Client: My target is a thioesterase domain-containing protein: MNAEYPHWQTVPLRWKDNDVYGHVNNVVHYSVMDTVINTWLIERGRLDIETGEVIGLCVESQCKYHASVSFPGELEVGLRVGHLGRSSVRYEVGMYSKETVIAEGHFVHVFVDRESRRPVPVEGLLRSALEELRTGLG

The starting design is a 90-residue minibinder: DDNEFETETLRYDPETNTALFVNETFDKADPDNFEKRITIDLDLDDAGKDKLKIKTKGGDEEEFESKDFDEELLEGVDEALKMAGIKLSR

Predicted starting complex, target first:
């Protein structure tokens, strides 16, 4: 793994991920990036997605597709935080197959109160987990 | 194919409950100028306000109202938004 990302997760491709042309379509790339981000938030940041009062609301995502990939195989997904604000986070994500870049993208979350949807500050374990992705210090 | 790349952008505005989907295709030899752009403006509370715009390089932009959308296209966009983690309330 290169040093550009402090966190890496391997995601296996599935047979159903191939489109009719025999390669992974764009919707699957978004799903993989979203999965890696939320895995970090839940496991490292202890975000309670089922009952917690704070949720991460995705307000922007972008993906640039460099190359095709198809089942069978694995994706190596790198995750970092490019910007951590009071209530907002910009994640930067890279997807690789056998060290070749497949796609790059970003997601922006605003953390809000589940009921009111008003922004709330990122604090506690969640903020510490996001700082690990920003600084690379764990 | 090998000479092109594609970008997709999704933006969600929670204050208006609207979303923007933009798909752009580029020639790798001219990466600052799109070859084709598809833009979909979504009102997540009122699908009747959805608009589709299609523009090709050198051409005029064509605009379509929601009643004129291909139903499979709309389902694909809704699925893409869901997979990207953008919350839908429709």
């Amino acid at each position: 793994m290169n040093a550009e990302y402090p966190h890496w997760q391997t995601v296996p491709l599935r047979w159903k991920d191939n489109d009719v042309y025999g390669h992974v379509n764009n919707v699957v790339h978004y799903s993989v990036m979203d999965t890696v981000i939320n895995t970090w938030l839940i496991e490292r940041g202890r975000l309670d997605i089922e009952t917690g009062e704070v949720i991460g609301l995705c307000v922007e995502s972008q993906c640039k597709y460099h190359a095709s990939v198809s089942f069978p195989g694995e994706l190596e997904v790198g995750l970092r935080v490019g910007h951590l604000g009071r209530s907002s986070v910009r994640y930067e994500v890279g997807m690789y197959s056998k060290e070749t870049v497949i796609a790059e993208g970003h997601f922006v979350h605003v953390f809000v109160d589940r009921e009111s949807r008003r922004p709330v500050p990122v604090e506690g374990l969640l903020r510490s987990a996001l700082e690990e992705l920003r600084t690379g210090l764990g | 194919d090998d000479n092109e790349f594609e970008t997709e952008t999704l933006r969600y505005d929670p204050e208006t409950n609207t979303a923007l989907f933009v798909n752009e295709t580029f020639d790798k030899a001219d990466p600052d100028n799109f070859e084709k752009r598809i833009t979909i403006d979504l009102d997540l509370d009122d699908a009747g306000k959805d608009k589709l715009k299609i523009k090709t390089k050198g051409g005029d932009e064509e605009e379509f109202e929601s009643k004129d959308f291909d139903e499979e296209l709309l389902e694909g966009v809704d699925e893409a938004l869901k997979m990207a983690g953008i919350k839908l309330s429709r």

How does it sit?

Consultant: All structures and outcomes here are computed predictions of the interface, unsupported by experiment. The binder's first strand runs along a target strand, with Glu6, Glu8, Leu10 and Tyr12 making backbone hydrogen bonds to the target's Tyr65, Cys63, Ser61 and Val59, respectively. From the binder's helix, Met83 rests against the target's Ser31. Each candidate edits the parent, meaning the best binder so far.

Client: What does Met83→Phe do?

Consultant: It is predicted to be harmless, with no real gain. The ring keeps methionine's contact with the target's Ser31 and also reaches Asp34, but covering more of that helix is not enough to displace the parent.

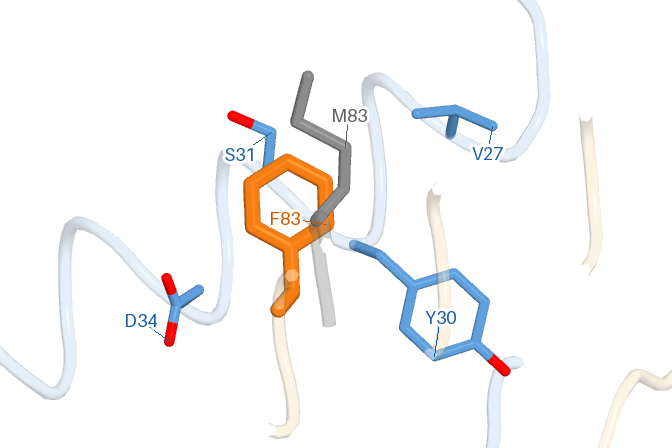
Met83→Phe near the target's Ser31 and Asp34, with the old side chain gray, the new one orange and target residues blue. These views use one predicted model apiece and draw its polar contacts as dashes; some don't hold up in repeat predictions, and the text doesn't count them.

Client: And Tyr12→Phe, in the first strand?

Consultant: The prediction is neutral. Phenylalanine still lies against the target's Leu57 and Val59 and keeps the backbone bond to Val59, suggesting that tyrosine's hydroxyl contributes little.

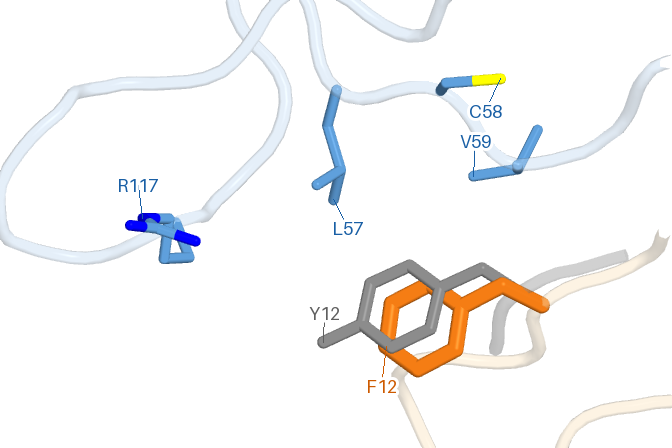
Tyr12→Phe beside the target's Leu57 and Val59.

Client: What about Glu6→Ala, Glu8→Lys, Asn17→His and Ala84→Glu together?

Consultant: They are predicted to be harmless, and the parent stays. Both strand glutamates lose their hydrogen bonds to the target's Asn26, but the backbone pairing survives and may matter more. Binder position 17 has no lasting target contact either way, while Glu84 only grazes the target's Tyr30 and Asp34.

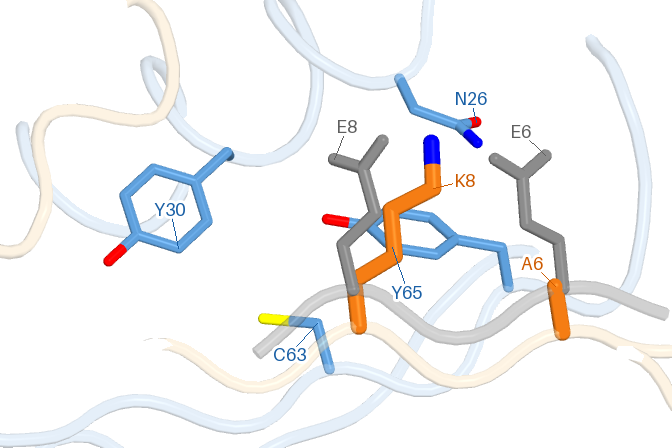
Glu8→Lys and Glu6→Ala with the target's Asn26, Cys63 and Tyr65.

Client: How do Glu6→Leu, Thr9→Asn, Tyr12→Leu and Ile86→Arg fare?

Consultant: This candidate is predicted to be very harmful. It cannot be placed reliably on the target, so its contacts are unknown. In the parent, Glu6 and Thr9 hydrogen-bond to the target's Asn26 and Gln62, Tyr12 covers its Leu57 and Val59, and Ile86 skims its Cys58. No single edit can be blamed.

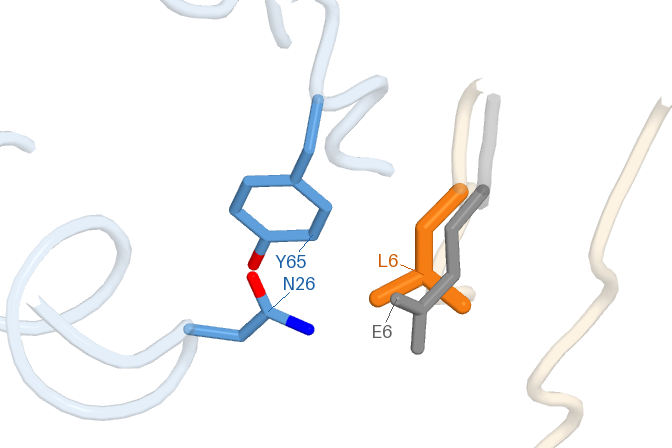
Glu6→Leu with the target's Asn26 and Tyr65.

Client: And Glu6→Phe alone?

Consultant: It is predicted to make no difference. The hydrogen bond to the target's Asn26 goes, but the ring leans on Asn26 and Tyr65, and the backbone bond to Tyr65 holds. This position appears not to need a charge.

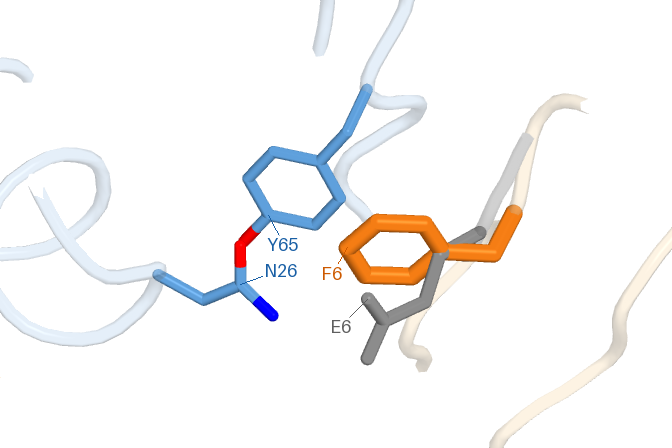
Glu6→Phe beside the target's Asn26 and Tyr65.

Client: What happens with Glu6→Ala, Tyr12→Lys, Lys28→Val and Met83→Ile?

Consultant: The set is predicted to be severely harmful, and no dependable complex emerges. Lys12 replaces a ring with a flexible, charged chain where the parent meets the target's hydrophobic Leu57 and Val59. That is a plausible cause, but the other edits, including those in the binder's loop and helix, could contribute.

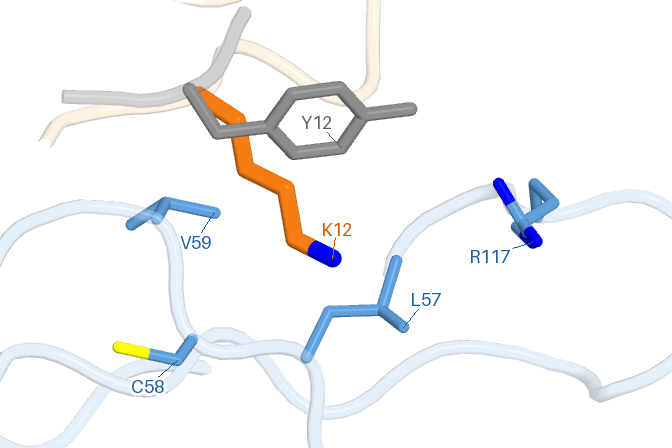
Tyr12→Lys with the target's Leu57 and Val59.

Client: What about Thr9→Leu?

Consultant: This edit alone is predicted to be very harmful, leaving the binder's placement uncertain. Thr9 sits against the target's Gln62 and hydrogen-bonds to it. Leucine lacks both the hydroxyl and the branching near the backbone that suits a strand, so either loss might unsettle the pairing.

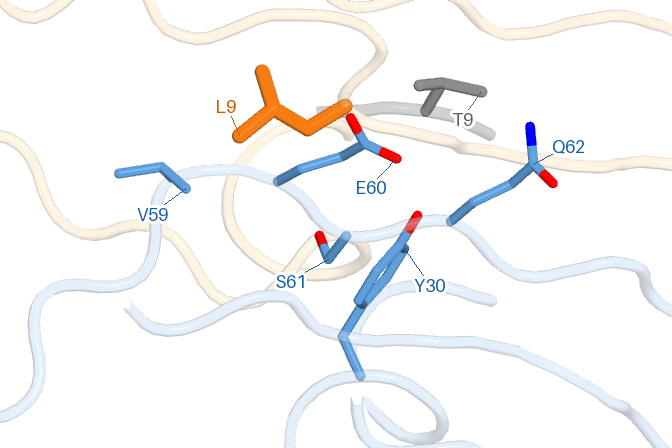
Thr9→Leu laid onto the parent's pose, near the target's Glu60, Ser61 and Gln62.

Client: And Glu6→Lys, Tyr12→Phe, Ala80→Leu and Ile86→Met?

Consultant: Together they are predicted to be harmless but no better. Lys6 keeps only its backbone bond to the target's Tyr65, and Phe12 stays paired while losing side-chain contact with the target's Val59. In the helix, Leu80 newly reaches the target's Tyr30, and Met86, like isoleucine, just brushes its Cys58.

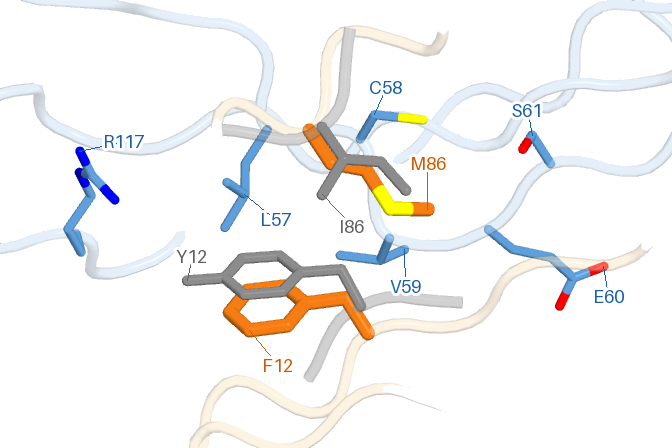
Tyr12→Phe and Ile86→Met near the target's Leu57, Cys58 and Val59.

Client: Does Phe5→Leu matter?

Consultant: It comes out neutral in the prediction. Phenylalanine lies along the target's Lys64, whereas leucine only skims Lys64, Tyr65 and His66. Close packing at this end of the strand seems dispensable.

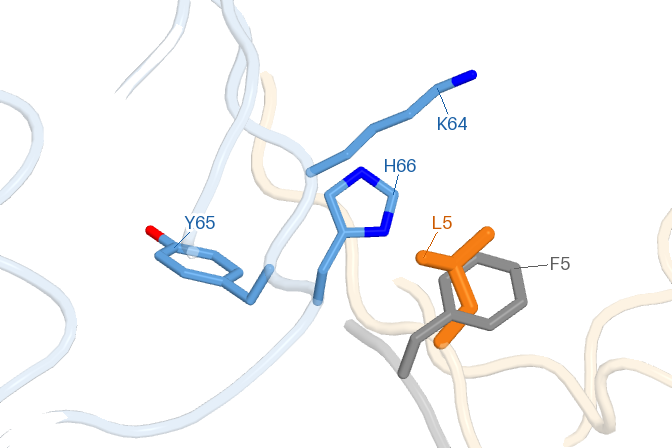
Phe5→Leu beside the target's Lys64, Tyr65 and His66.

Client: How about Pro14→Tyr, in the loop after that strand?

Consultant: Harmless, the prediction says, though without benefit. Proline touches the target's Leu57, and tyrosine extends that to Val59. The contacts don't explain why the extra hydrophobic coverage earns nothing.

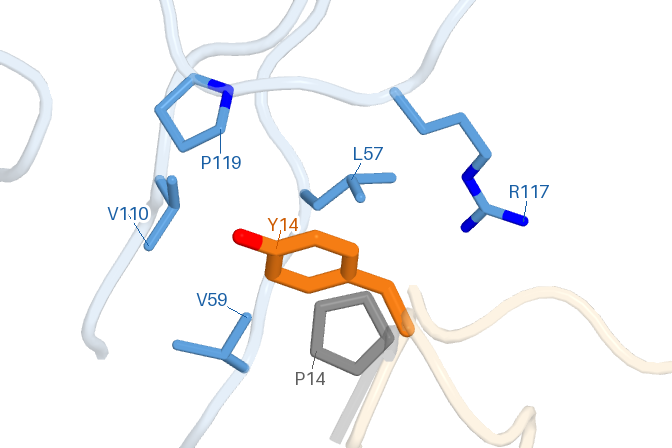
Pro14→Tyr near the target's Leu57 and Val59.

Client: And Met83→Thr?

Consultant: This candidate is predicted to be level with the parent. Threonine retains contact with the target's Ser31 and adds Tyr30, so this helix position apparently accepts a small polar side chain too.

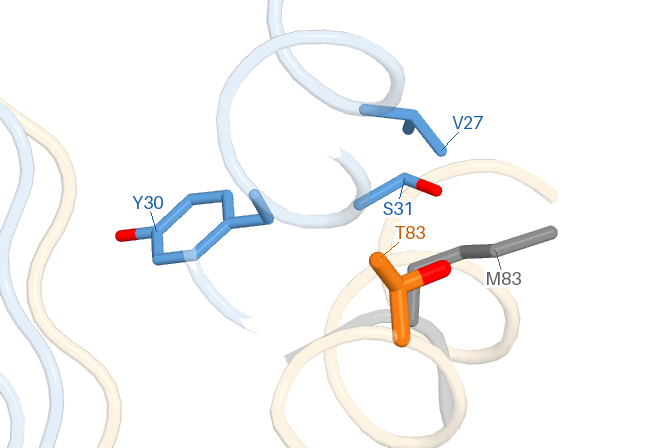
Met83→Thr with the target's Val27, Tyr30 and Ser31.

Client: What of Phe5→His, Tyr12→Phe, Asn23→Leu and Glu79→Gly?

Consultant: Their predicted effect is neutral. His5 still meets the target's Lys64, and Phe12 keeps its Val59 contacts but leaves the target's Leu57. Binder positions 23 and 79 remain peripheral. Elsewhere, Thr7 moves from the target's Lys64 to Gln62, and the Glu6 and Met83 side chains come away from its Tyr65 and Ser31.

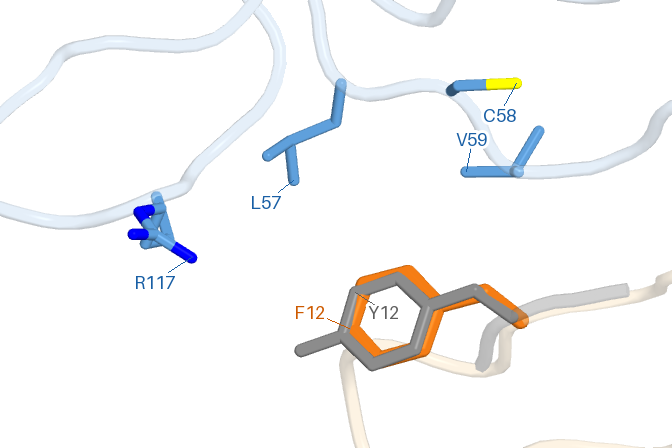
Tyr12→Phe with the target's Leu57, Cys58 and Val59.

Client: What does Glu8→Leu do?

Consultant: It is predicted to be harmless, leaving the parent in place. Leucine gives up the target's Asn26 but stays against its Tyr30 and Tyr65 with the backbone bonds intact. Those aromatic neighbours seem to accommodate a hydrocarbon as readily as glutamate.

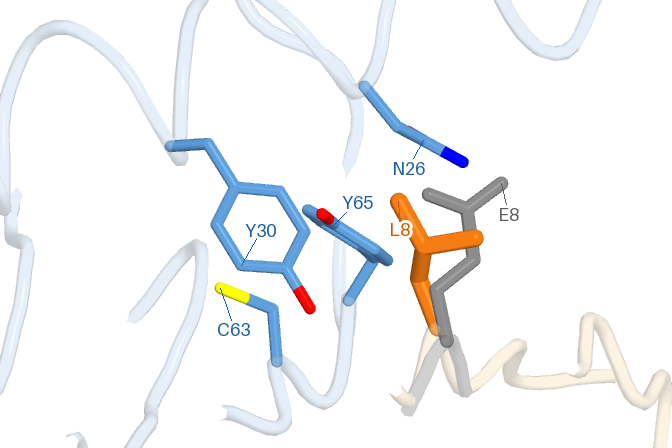
Glu8→Leu among the target's Asn26, Tyr30 and Tyr65.

Client: And Leu10→Arg?

Consultant: No net change is predicted. Arginine keeps the backbone bond to the target's Ser61 and gains contact with its Tyr30. Losses may offset that: Glu8's hydrogen bond to the target's Asn26, and the packing of Thr9 and Tyr12 against its Gln62 and Val59.

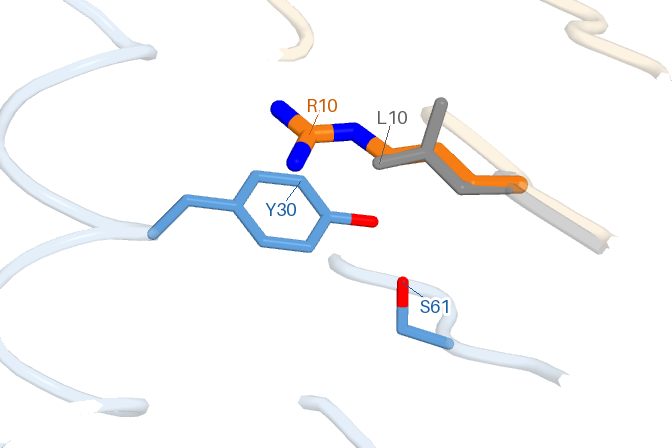
Leu10→Arg beside the target's Tyr30 and Ser61.

Client: How about Lys87→Met, in the helix?

Consultant: It is predicted to be very helpful, and this candidate becomes the parent. Lysine had no stable contact, whereas methionine settles against the target's Cys58, Val59 and Glu60. An uncharged, flexible chain can probably tuck against that strand without the cost of burying a charge.

The binder also shifts. Ile86 now meets the target's Tyr30 and Ser31, Met83 trades the target's Ser31 for Asn26, and Glu8 loses its backbone bond to the target's Tyr30. Some of the gain may come from this reseating.

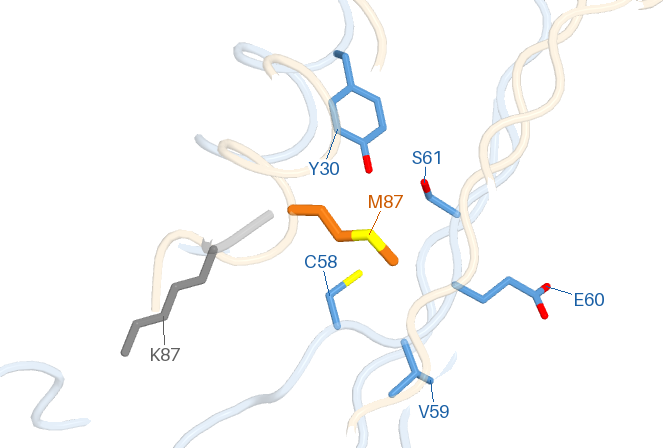
Lys87→Met near the target's Cys58, Val59 and Glu60, with the old binder laid onto the new pose.

Client: On that parent, what about Thr7→Ile, Glu8→Val, Asn17→Asp and Met83→Phe?

Consultant: The combination is predicted to be helpful, and all four edits carry forward. Ile7 spans the target's Gln62 and Lys64, where threonine met only Lys64. Val8 drops the target's Asn26 but keeps its Tyr65 contact and Cys63 pairing. Both new side chains are hydrophobic and favor strands, which may steady the interface, though neither is isolated here.

Asp17 makes no lasting contact, and Phe83 meets the target's Asn26, Val27 and Tyr30 as methionine did. Met87 now reaches that Tyr30 too, while Glu6's side chain leaves the target's Tyr65.

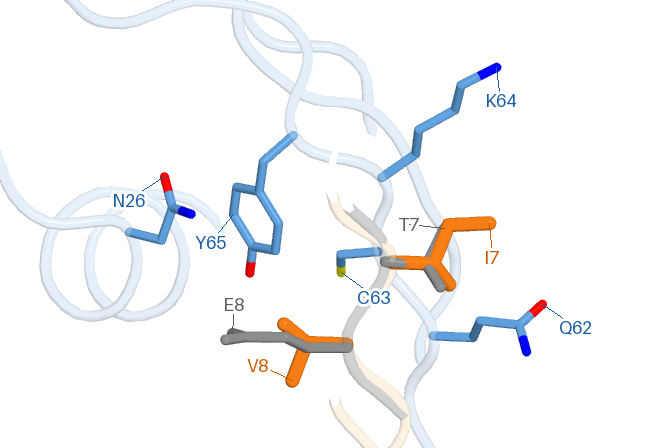
Glu8→Val and Thr7→Ile along the target's Gln62, Cys63, Lys64 and Tyr65.

Client: What does the reversal Phe83→Met do?

Consultant: It is predicted to be harmless, and the parent keeps Phe83. Either side chain touches the target's Asn26, Val27 and Tyr30, so the preceding gain probably came from among the other three edits.

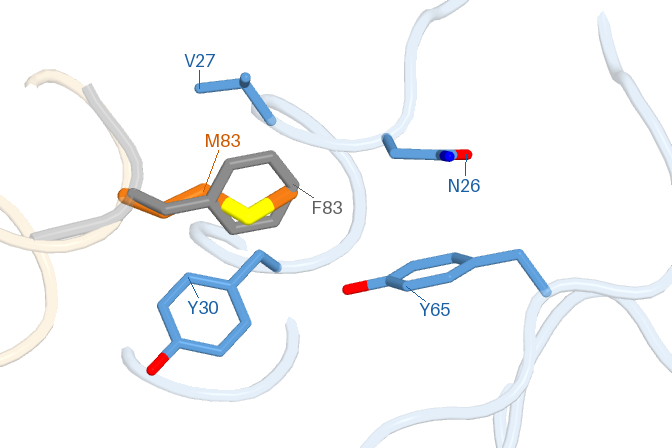
Phe83→Met beside the target's Asn26, Val27 and Tyr30.

Client: And Glu6→Leu, Ile7→Trp, Arg11→Tyr and Ser89→Asn?

Consultant: These are predicted to be neutral and are not kept. Leu6 exchanges a hydrogen bond to the target's Asn26 for packing against its Tyr65, and Trp7 adds contact with the target's Cys63. Tyr11 stays against the target's Glu60 without arginine's salt bridge, while Asn89 loses a faint contact with its Asp34. Gains and losses may cancel.

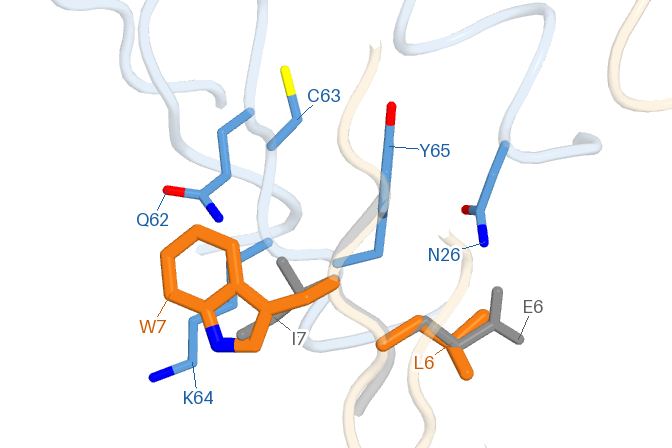
Glu6→Leu and Ile7→Trp near the target's Asn26, Cys63 and Tyr65.

Client: Which design is best overall?

Consultant: The one carrying Thr7→Ile, Glu8→Val, Asn17→Asp, Met83→Phe and Lys87→Met. Its interface is confidently modelled and predicted to be far better than the starting one.

Its sequence is: DDNEFEIVTLRYDPETDTALFVNETFDKADPDNFEKRITIDLDLDDAGKDKLKIKTKGGDEEEFESKDFDEELLEGVDEALKFAGIMLSR

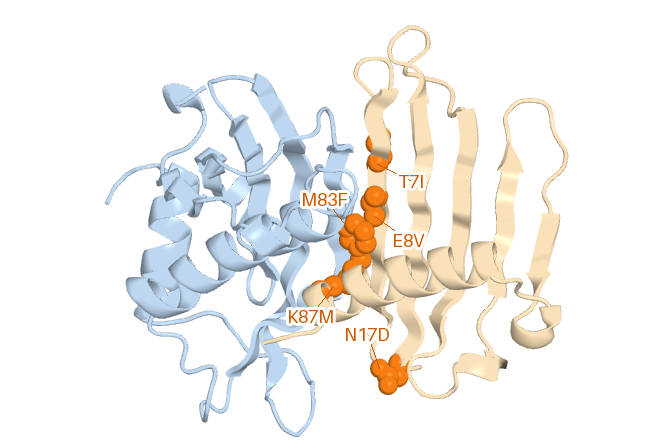
The final complex, with the target pale blue, the binder pale orange and side chains that differ from the start as orange spheres.

Client: So what does this target want from a binder?

Consultant: The predictions favor a strand paired through binder positions 6, 8, 10 and 12 with the target's Val59 to Tyr65, plus a helix bringing hydrophobic side chains alongside. The clearest gain is methionine at 87, against the target's Cys58 to Glu60, with binder residues 83 and 86 covering the area around its Tyr30. Branched hydrophobic residues at binder positions 7 and 8 look useful, though only as part of a group.

On the binder, positions 5, 6 and 83 tolerate variety, and the hydrogen bonds to the target's Asn26 appear optional. The predictions favor keeping threonine at 9 and, less certainly, an aromatic ring at 12, since both candidates lacking it fared badly but carried other edits. They argue against leucine at 9, lysine at 87, and expecting extra bulk alone to help.